Biochemist: The site on DMP19, a bacterial DNA mimic protein, mixes greasy helical surface with acidic side chains and exposed backbone. How can a nanobody cover the nonpolar parts without stranding polar groups? Here is the pair, each numbered sequentially along its chain.

Target, the DMP19 C-terminal domain-containing protein: MNISNAAVDAVFAKYADKDVDIQSLNDFDRSVILSISAQGIIDSGGFITFFEGDIQEGVDYQWFVDAYRNIGMEQLATNFAEILSLFPEGTPQVDLDERQNHLLRFFDDESPEYINILGALENAFFDNNESVYAAAEAYIVAKS

Starting nanobody: EVQLVESGGGLVQAGGSLRLSCVASGINAGVNHMAWYRQPPGNERDWVATIALFATFYADSVKGRFTVSRDNAKNTLYLQMNSLEPEDTATYYCWDFLRDIWGQGTLVTVSS

Predicted complex (target, then binder):
């Protein structure tokens, strides 16, 4: 199904040739950019790849949960939050080495519950990727 | 109409380098939501790298050797491939994950 993405394109165009500081984005633009970008990354390499990324310092992973919720993808937002809860203190570690060490537990045969939990929560993202792009478009259209 | 066209593939010796290009036409948003995939002969299409507005992401097999970049003035996505190995032999595709549009691919052959 081809979905018009003209409104999403317009949001991304604001930042096409800029070094983007995610913290400086308004909540509306951040919701669109984070949901679409996270979905593309998750579709490509799953949540393991997403968390291995050296994302900008000061990024609050809760903003991704908020982004999915704001565009109307409530179940994905809930699943994202549950995935975050697999980390100590309910959010991925700021330090990349600490975060990567925690991610290794997802592949530990002696602790398969993380792999099973992550896989179950992650599947909804793969199954709903077109819905995410459509939801972001509708979100922008509704607010303009 | 949005189209993606890859180029820059060819035959190269192991240890060599190539730079692939993906030119996107019909887009004003820039190339900030793109990925590279590759399909080795007789195998499924594998993810290589993704460029997002806030970061780039790489498959483990290419980290440190491949670099994705963009030139939004030219609507062009690049894949710089260094230290090429025979296992990198594949048809390389760019993908606009926002529109679910793929290019036609460019063949890279790495000989020993």
């Amino acid at each position: 199904m081809n979905i018009s993405n003209a409104a999403v394109d317009a949001v991304f165009a604001k930042y096409a040739d800029k070094d983007v500081d995610i913290q400086s984005l308004n909540d509306f633009d951040r919701s669109v950019i984070l949901s679409i970008s996270a979905q593309g990354i998750i579709d490509s390499g799953g949540f393991i790849t997403f968390f291995e990324g050296d994302i900008q310092e000061g990024v609050d992973y809760q903003w991704f949960v908020d982004a999915y919720r704001n565009i109307g993808m409530e179940q994905l937002a809930t699943n994202f939050a549950e995935i975050l809860s697999l980390f100590p203190e309910g959010t991925p570690q700021v330090d990349l080495d600490e975060r990567q060490n925690h991610l290794l537990r997802f592949f530990d045969d002696e602790s398969p519950e993380y792999i099973n939990i992550l896989g179950a929560l992650e599947n909804a993202f793969f199954d709903n990727n077109e819905s995410v792009y459509a939801a972001a478009e509708a979100y922008i259209v509704a607010k303009s | 109409e949005v189209q993606l066209v890859e180029s820059g593939g060819g035959l190269v010796q192991a240890g060599g380098s190539l730079r692939l290009s993906c030119v996107a036409s019909g887009i004003n948003a820039g190339v900030n939501h793109m990925a590279w995939y590759r399909q080795p002969p007789g195998n499924e299409r594998d993810w290589v790298a993704t460029i997002a507005l806030f970061a780039t992401f790489y498959a483990d097999s290419v980290k440190g050797r491949f670099t994705v970049s963009r030139d939004n003035a030219k609507n062009t996505l690049y894949l710089q491939m260094n230290s090429l190995e025979p296992e990198d032999t594949a048809t390389y595709y760019c993908w606009d994950f926002l529109r679910d549009i793929w290019g036609q691919g460019t063949l890279v052959t790495v000989s020993s």

Structural biologist: Every structure here is computed, and effects on binding are inferred from those models rather than measured. Initially, the binder's CDR2 covers a hydrophobic patch, while CDR1 and CDR3 approach the target helix bearing Asp9 and Phe12.

Biochemist: What do G30N, A52V and F97G do together, across the three loops?

Structural biologist: Predicted binding is about unchanged, so the start remains the running best. The binder's Asn30 grazes target Asp9, Val52 settles against Ser37, and Gly97 trades the ring's contact with Gly40 for a backbone hydrogen bond to Tyr133. Contacts lost elsewhere may offset these.

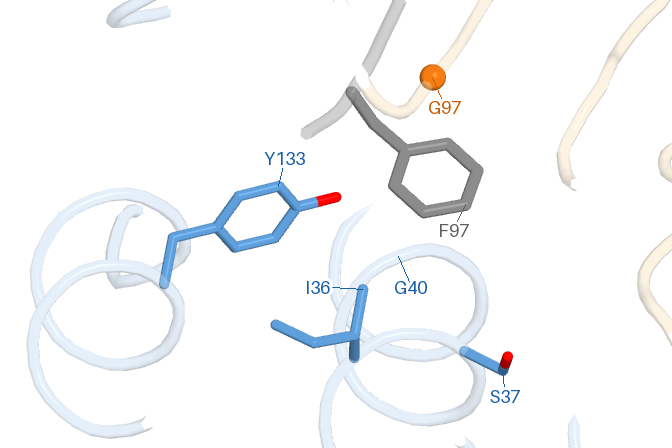
F97G near target Gly40 and Tyr133, with the old side chain gray, the new one orange and target residues blue. Only one of the repeated predictions is pictured each time, with dashes for its possible hydrogen bonds; only those that persist from model to model count as bonds in the text.

Biochemist: And N28F, in CDR1?

Structural biologist: It is predicted to weaken binding. The ring rests on target Ala13, which asparagine only brushed, but the binder's Asn72 loses its hydrogen bond to the backbone of target Ala16. The added nonpolar contact apparently does not compensate.

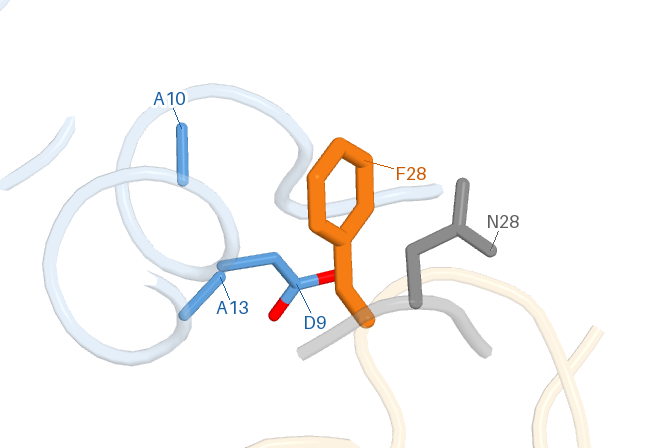
N28F with target Asp9, Ala10 and Ala13.

Biochemist: What about L53V, in CDR2?

Structural biologist: The models show no real change in binding. Valine keeps leucine's contacts with target Phe12, Val20 and Ile33, giving up Tyr15. A shorter aliphatic group seems adequate for this patch.

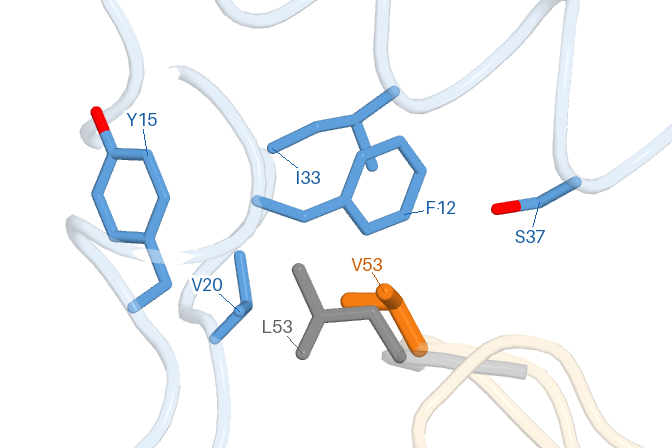
L53V with target Phe12, Tyr15, Val20 and Ile33.

Biochemist: Next door, A52G?

Structural biologist: That variant is predicted to bind far more weakly, and no reliable complex emerges. Alanine only skims target Ser37 and Ile41, so lost contact explains little. Glycine may loosen the loop that presents the binder's Leu53 and Phe54.

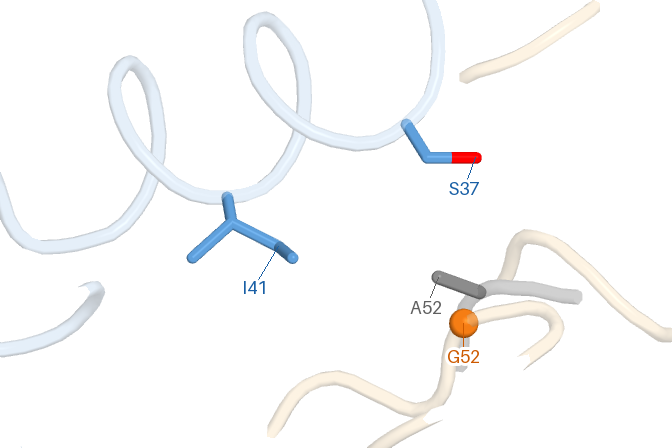
A52G with target Ser37 and Ile41.

Biochemist: How does A29P fare in CDR1?

Structural biologist: It is predicted to weaken binding. Alanine lies against target Asp9 and Phe12, whereas proline finds no lasting partner. Its constrained backbone may draw the loop off that helix.

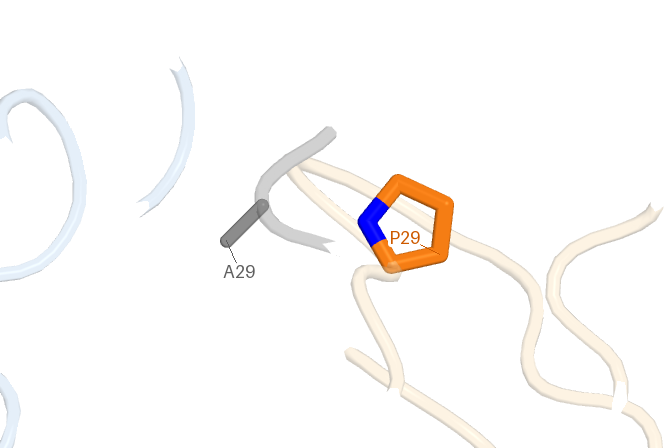
A29P, with the old binder laid onto the new pose and no target residue close enough to draw.

Biochemist: And R99P in CDR3?

Structural biologist: Predicted binding stays about level. Arginine's salt bridge to target Asp9 disappears and proline makes no steady contact, while CDR1 gains hydrogen bonds to the target backbone. The ion pair looks replaceable.

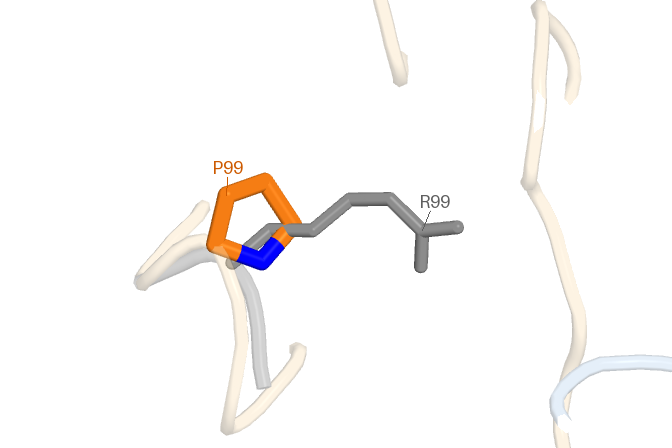
R99P, with the old binder laid onto the new pose and no target residue within drawing range.

Biochemist: What happens with F57M in CDR2, plus L98R and R99L?

Structural biologist: The combination is predicted to bind more weakly. The binder's Met57 retains phenylalanine's partners, target Ile41, Thr49, Phe50 and Gly53. Arg98 takes over the Asp9 salt bridge but loses leucine's contacts with Asn5 and Val8, and Leu99 finds no steady partner. No single mutation can be blamed.

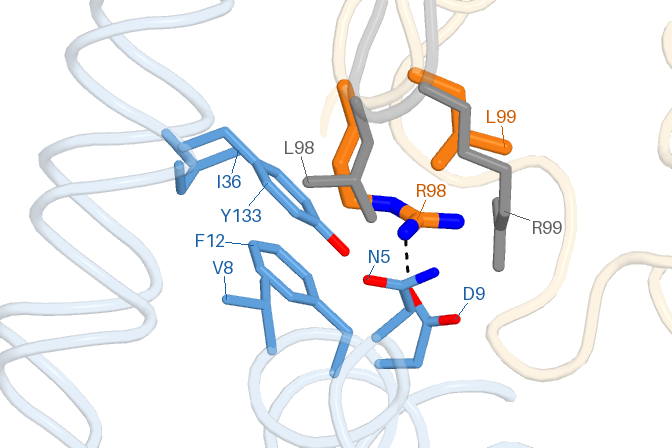
L98R and R99L near target Asn5, Val8, Asp9 and Phe12.

Biochemist: F97M alone?

Structural biologist: Binding is predicted to be much the same. Methionine lies over target Gly40 as phenylalanine did, suggesting that an aromatic ring is unnecessary there.

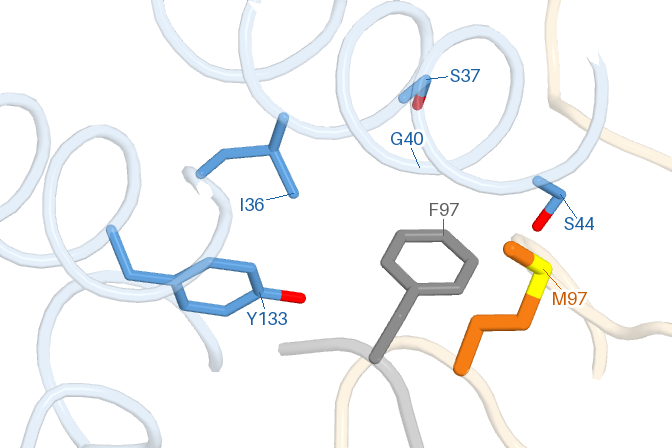
F97M with target Ile36, Gly40 and Tyr133.

Biochemist: And G30N, T50W and F97G?

Structural biologist: These are predicted to strengthen binding, and the variant becomes the running best. In CDR2, Thr50 hardly reached target Ile41 and Ser44, but tryptophan covers Gly40 and Ile41. The binder's Asn30 now meets target Ala16, and Gly97 hydrogen-bonds to Tyr133. Glycine leaves a helix surface open to a flat ring, so the indole may occupy room that Phe97 vacates.

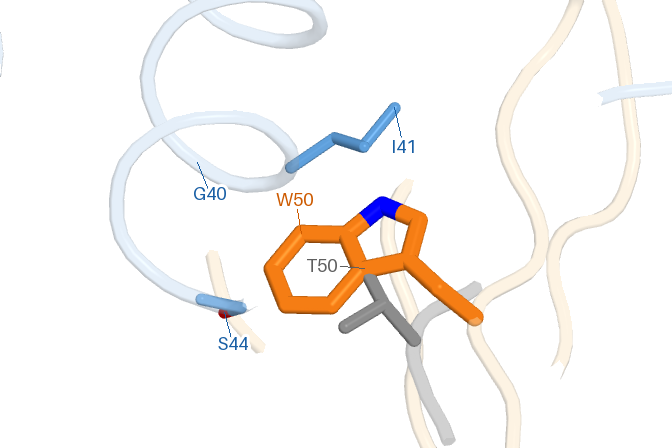
T50W with target Gly40, Ile41 and Ser44.

Biochemist: On that background, L53F, T56S and L98Y?

Structural biologist: They are predicted to weaken binding greatly. The binder's Phe53 adds contacts with target Phe12 and Tyr15, and Ser56 remains peripheral. Tyr98, however, leaves leucine's place on Phe12 for target Tyr133, and Gly97 loses its hydrogen bond there. Displacement of CDR3 is plausible, though these mutations are not separated.

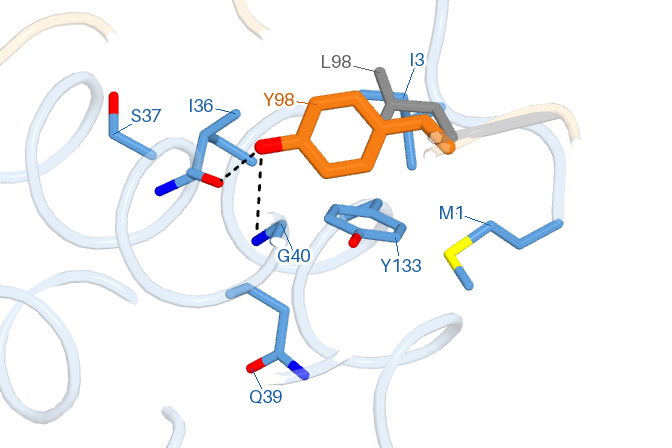
L98Y near target Ile36, Gly40 and Tyr133, with the old binder laid onto the new pose.

Biochemist: What does L98G do?

Structural biologist: Weaker binding is predicted. Glycine's backbone hydrogen-bonds to target Asn5, but leucine's contact with Phe12 is gone. That nonpolar cover seems the more valuable interaction.

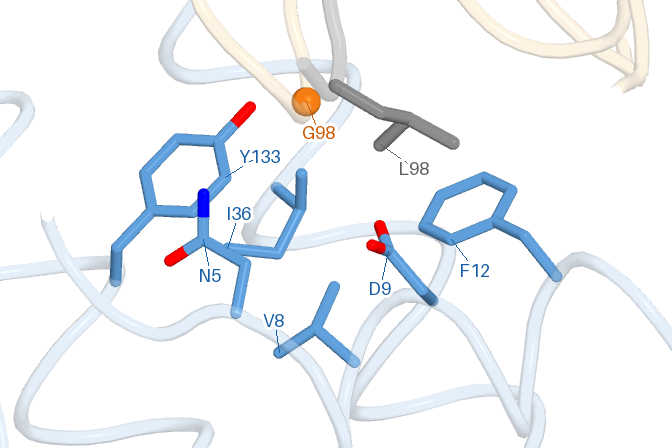
L98G with target Asn5, Asp9 and Phe12.

Biochemist: And A52V by itself?

Structural biologist: This variant is predicted to bind more tightly and becomes the running best. Valine sits against target Ser37, which alanine just grazed, and the binder's Trp50 gains a hydrogen bond to the Gly40 backbone. This design differs from the neutral first variant only by T50W, so tryptophan matters in this setting, and valine may help seat it.

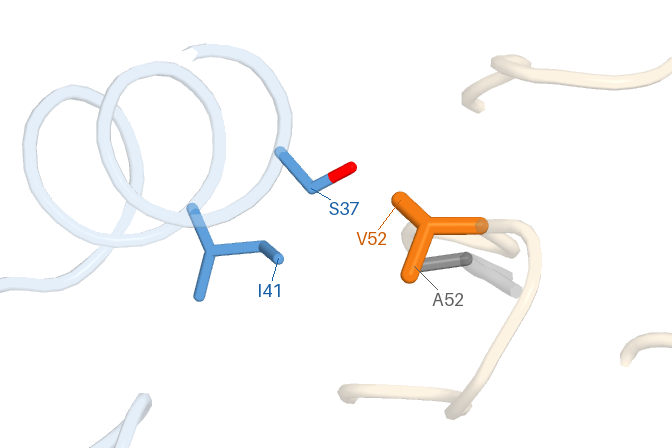
A52V with target Ser37 and Ile41.

Biochemist: What about F54A, F57D and D100Y?

Structural biologist: Binding is predicted to be far weaker, with no dependable docking. The binder's Phe54 had nestled among target Ile22, Ile33, Leu34, Ile55 and Phe64, and Phe57 against Ile41 and Phe50, while Asp100 had no steady partner. Removing both rings and placing a charge by greasy surface is the likely cause, though each mutation's share is unknown.

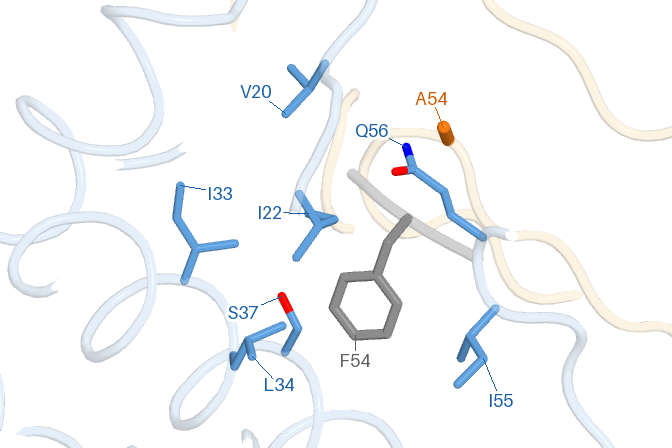
F54A with target Ile22, Ile33, Leu34 and Ile55.

Biochemist: And D100Q, in CDR3?

Structural biologist: It is predicted to strengthen binding, giving a new running best. Where aspartate made no stable contact, glutamine lightly touches target Asn5, Asn129 and Tyr133. Elsewhere, the binder's Asn30 and Tyr37 gain hydrogen bonds to target Asp9 and Ser44, respectively. Shedding a negative charge near an acidic protein may matter more than glutamine's own contacts.

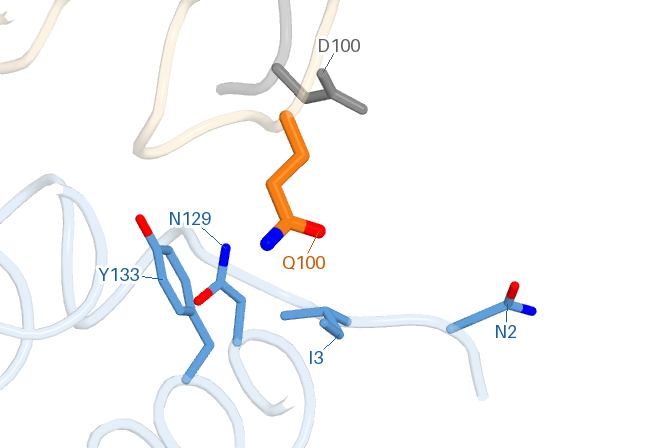
D100Q with target Asn2, Ile3, Asn129 and Tyr133.

Biochemist: How does L53G fare?

Structural biologist: Much weaker binding is predicted, and the models settle on no trustworthy arrangement. Leucine had covered target Phe12, Tyr15, Val20 and Ile33. Valine was tolerated, but glycine presumably leaves the patch bare and the loop floppier.

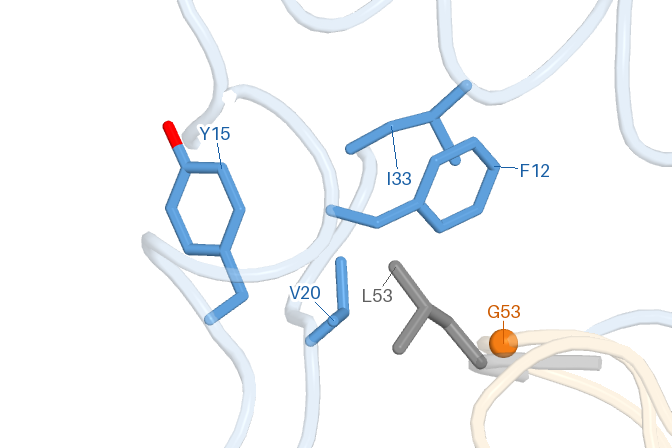
L53G with target Phe12, Tyr15, Val20 and Ile33.

Biochemist: And F57T?

Structural biologist: It is predicted to bind more weakly. Threonine keeps target Ile41 and hydrogen-bonds to the Thr49 backbone, but loses the ring's contacts with Phe50, Gly53 and Ile55. A small polar group seems a poor substitute for that broad coverage.

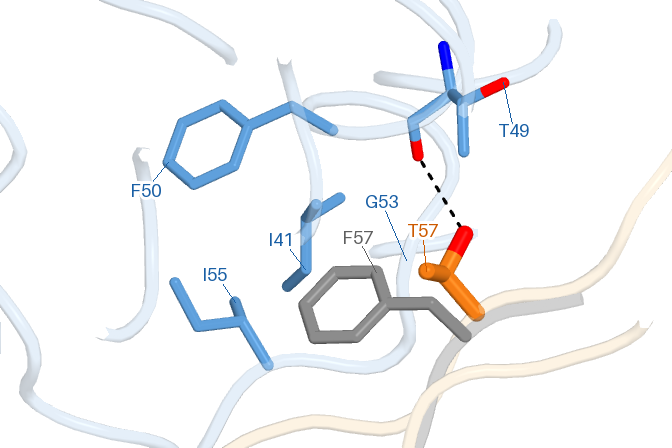
F57T with target Ile41, Thr49, Phe50, Gly53 and Ile55.

Biochemist: Which design comes out best overall?

Structural biologist: The one carrying G30N, T50W, A52V, F97G and D100Q. It is predicted to bind far more tightly than the start, with a confidently modelled interface.

Final nanobody: EVQLVESGGGLVQAGGSLRLSCVASGINANVNHMAWYRQPPGNERDWVAWIVLFATFYADSVKGRFTVSRDNAKNTLYLQMNSLEPEDTATYYCWDGLRQIWGQGTLVTVSS

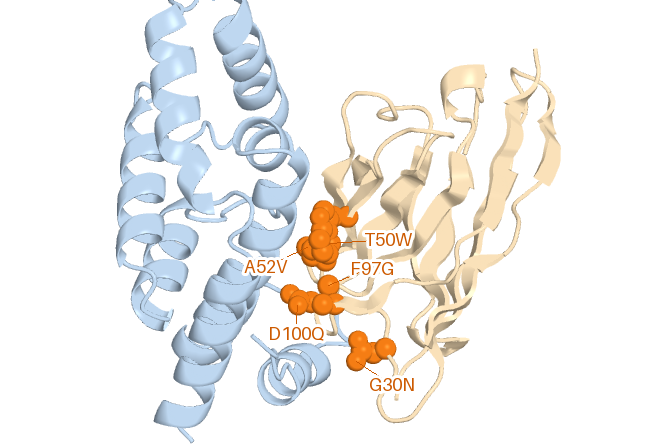
The whole final complex, with the target pale blue, the binder pale orange and side chains that differ from the start as orange spheres.

Biochemist: So what does this target want from a binder?

Structural biologist: The predictions favor a hydrophobic CDR2 as the core of the interface. That means tryptophan at binder position 50 over target Gly40, valine at 52 against Ser37, and an aliphatic side chain at 53 by Phe12. Phenylalanines at 54 and 57 cover the neighboring nonpolar surface, although 54 was never changed alone.

Around that core, they favor leucine at binder position 98 and neutral glutamine over aspartate at 100. Asn30 and Gly97 supply hydrogen bonds, but their individual value is unresolved, and the Arg99 salt bridge appears optional. The models argue against glycine at 52, 53 or 98, proline at 29, phenylalanine at 28 and small polar residues at 57.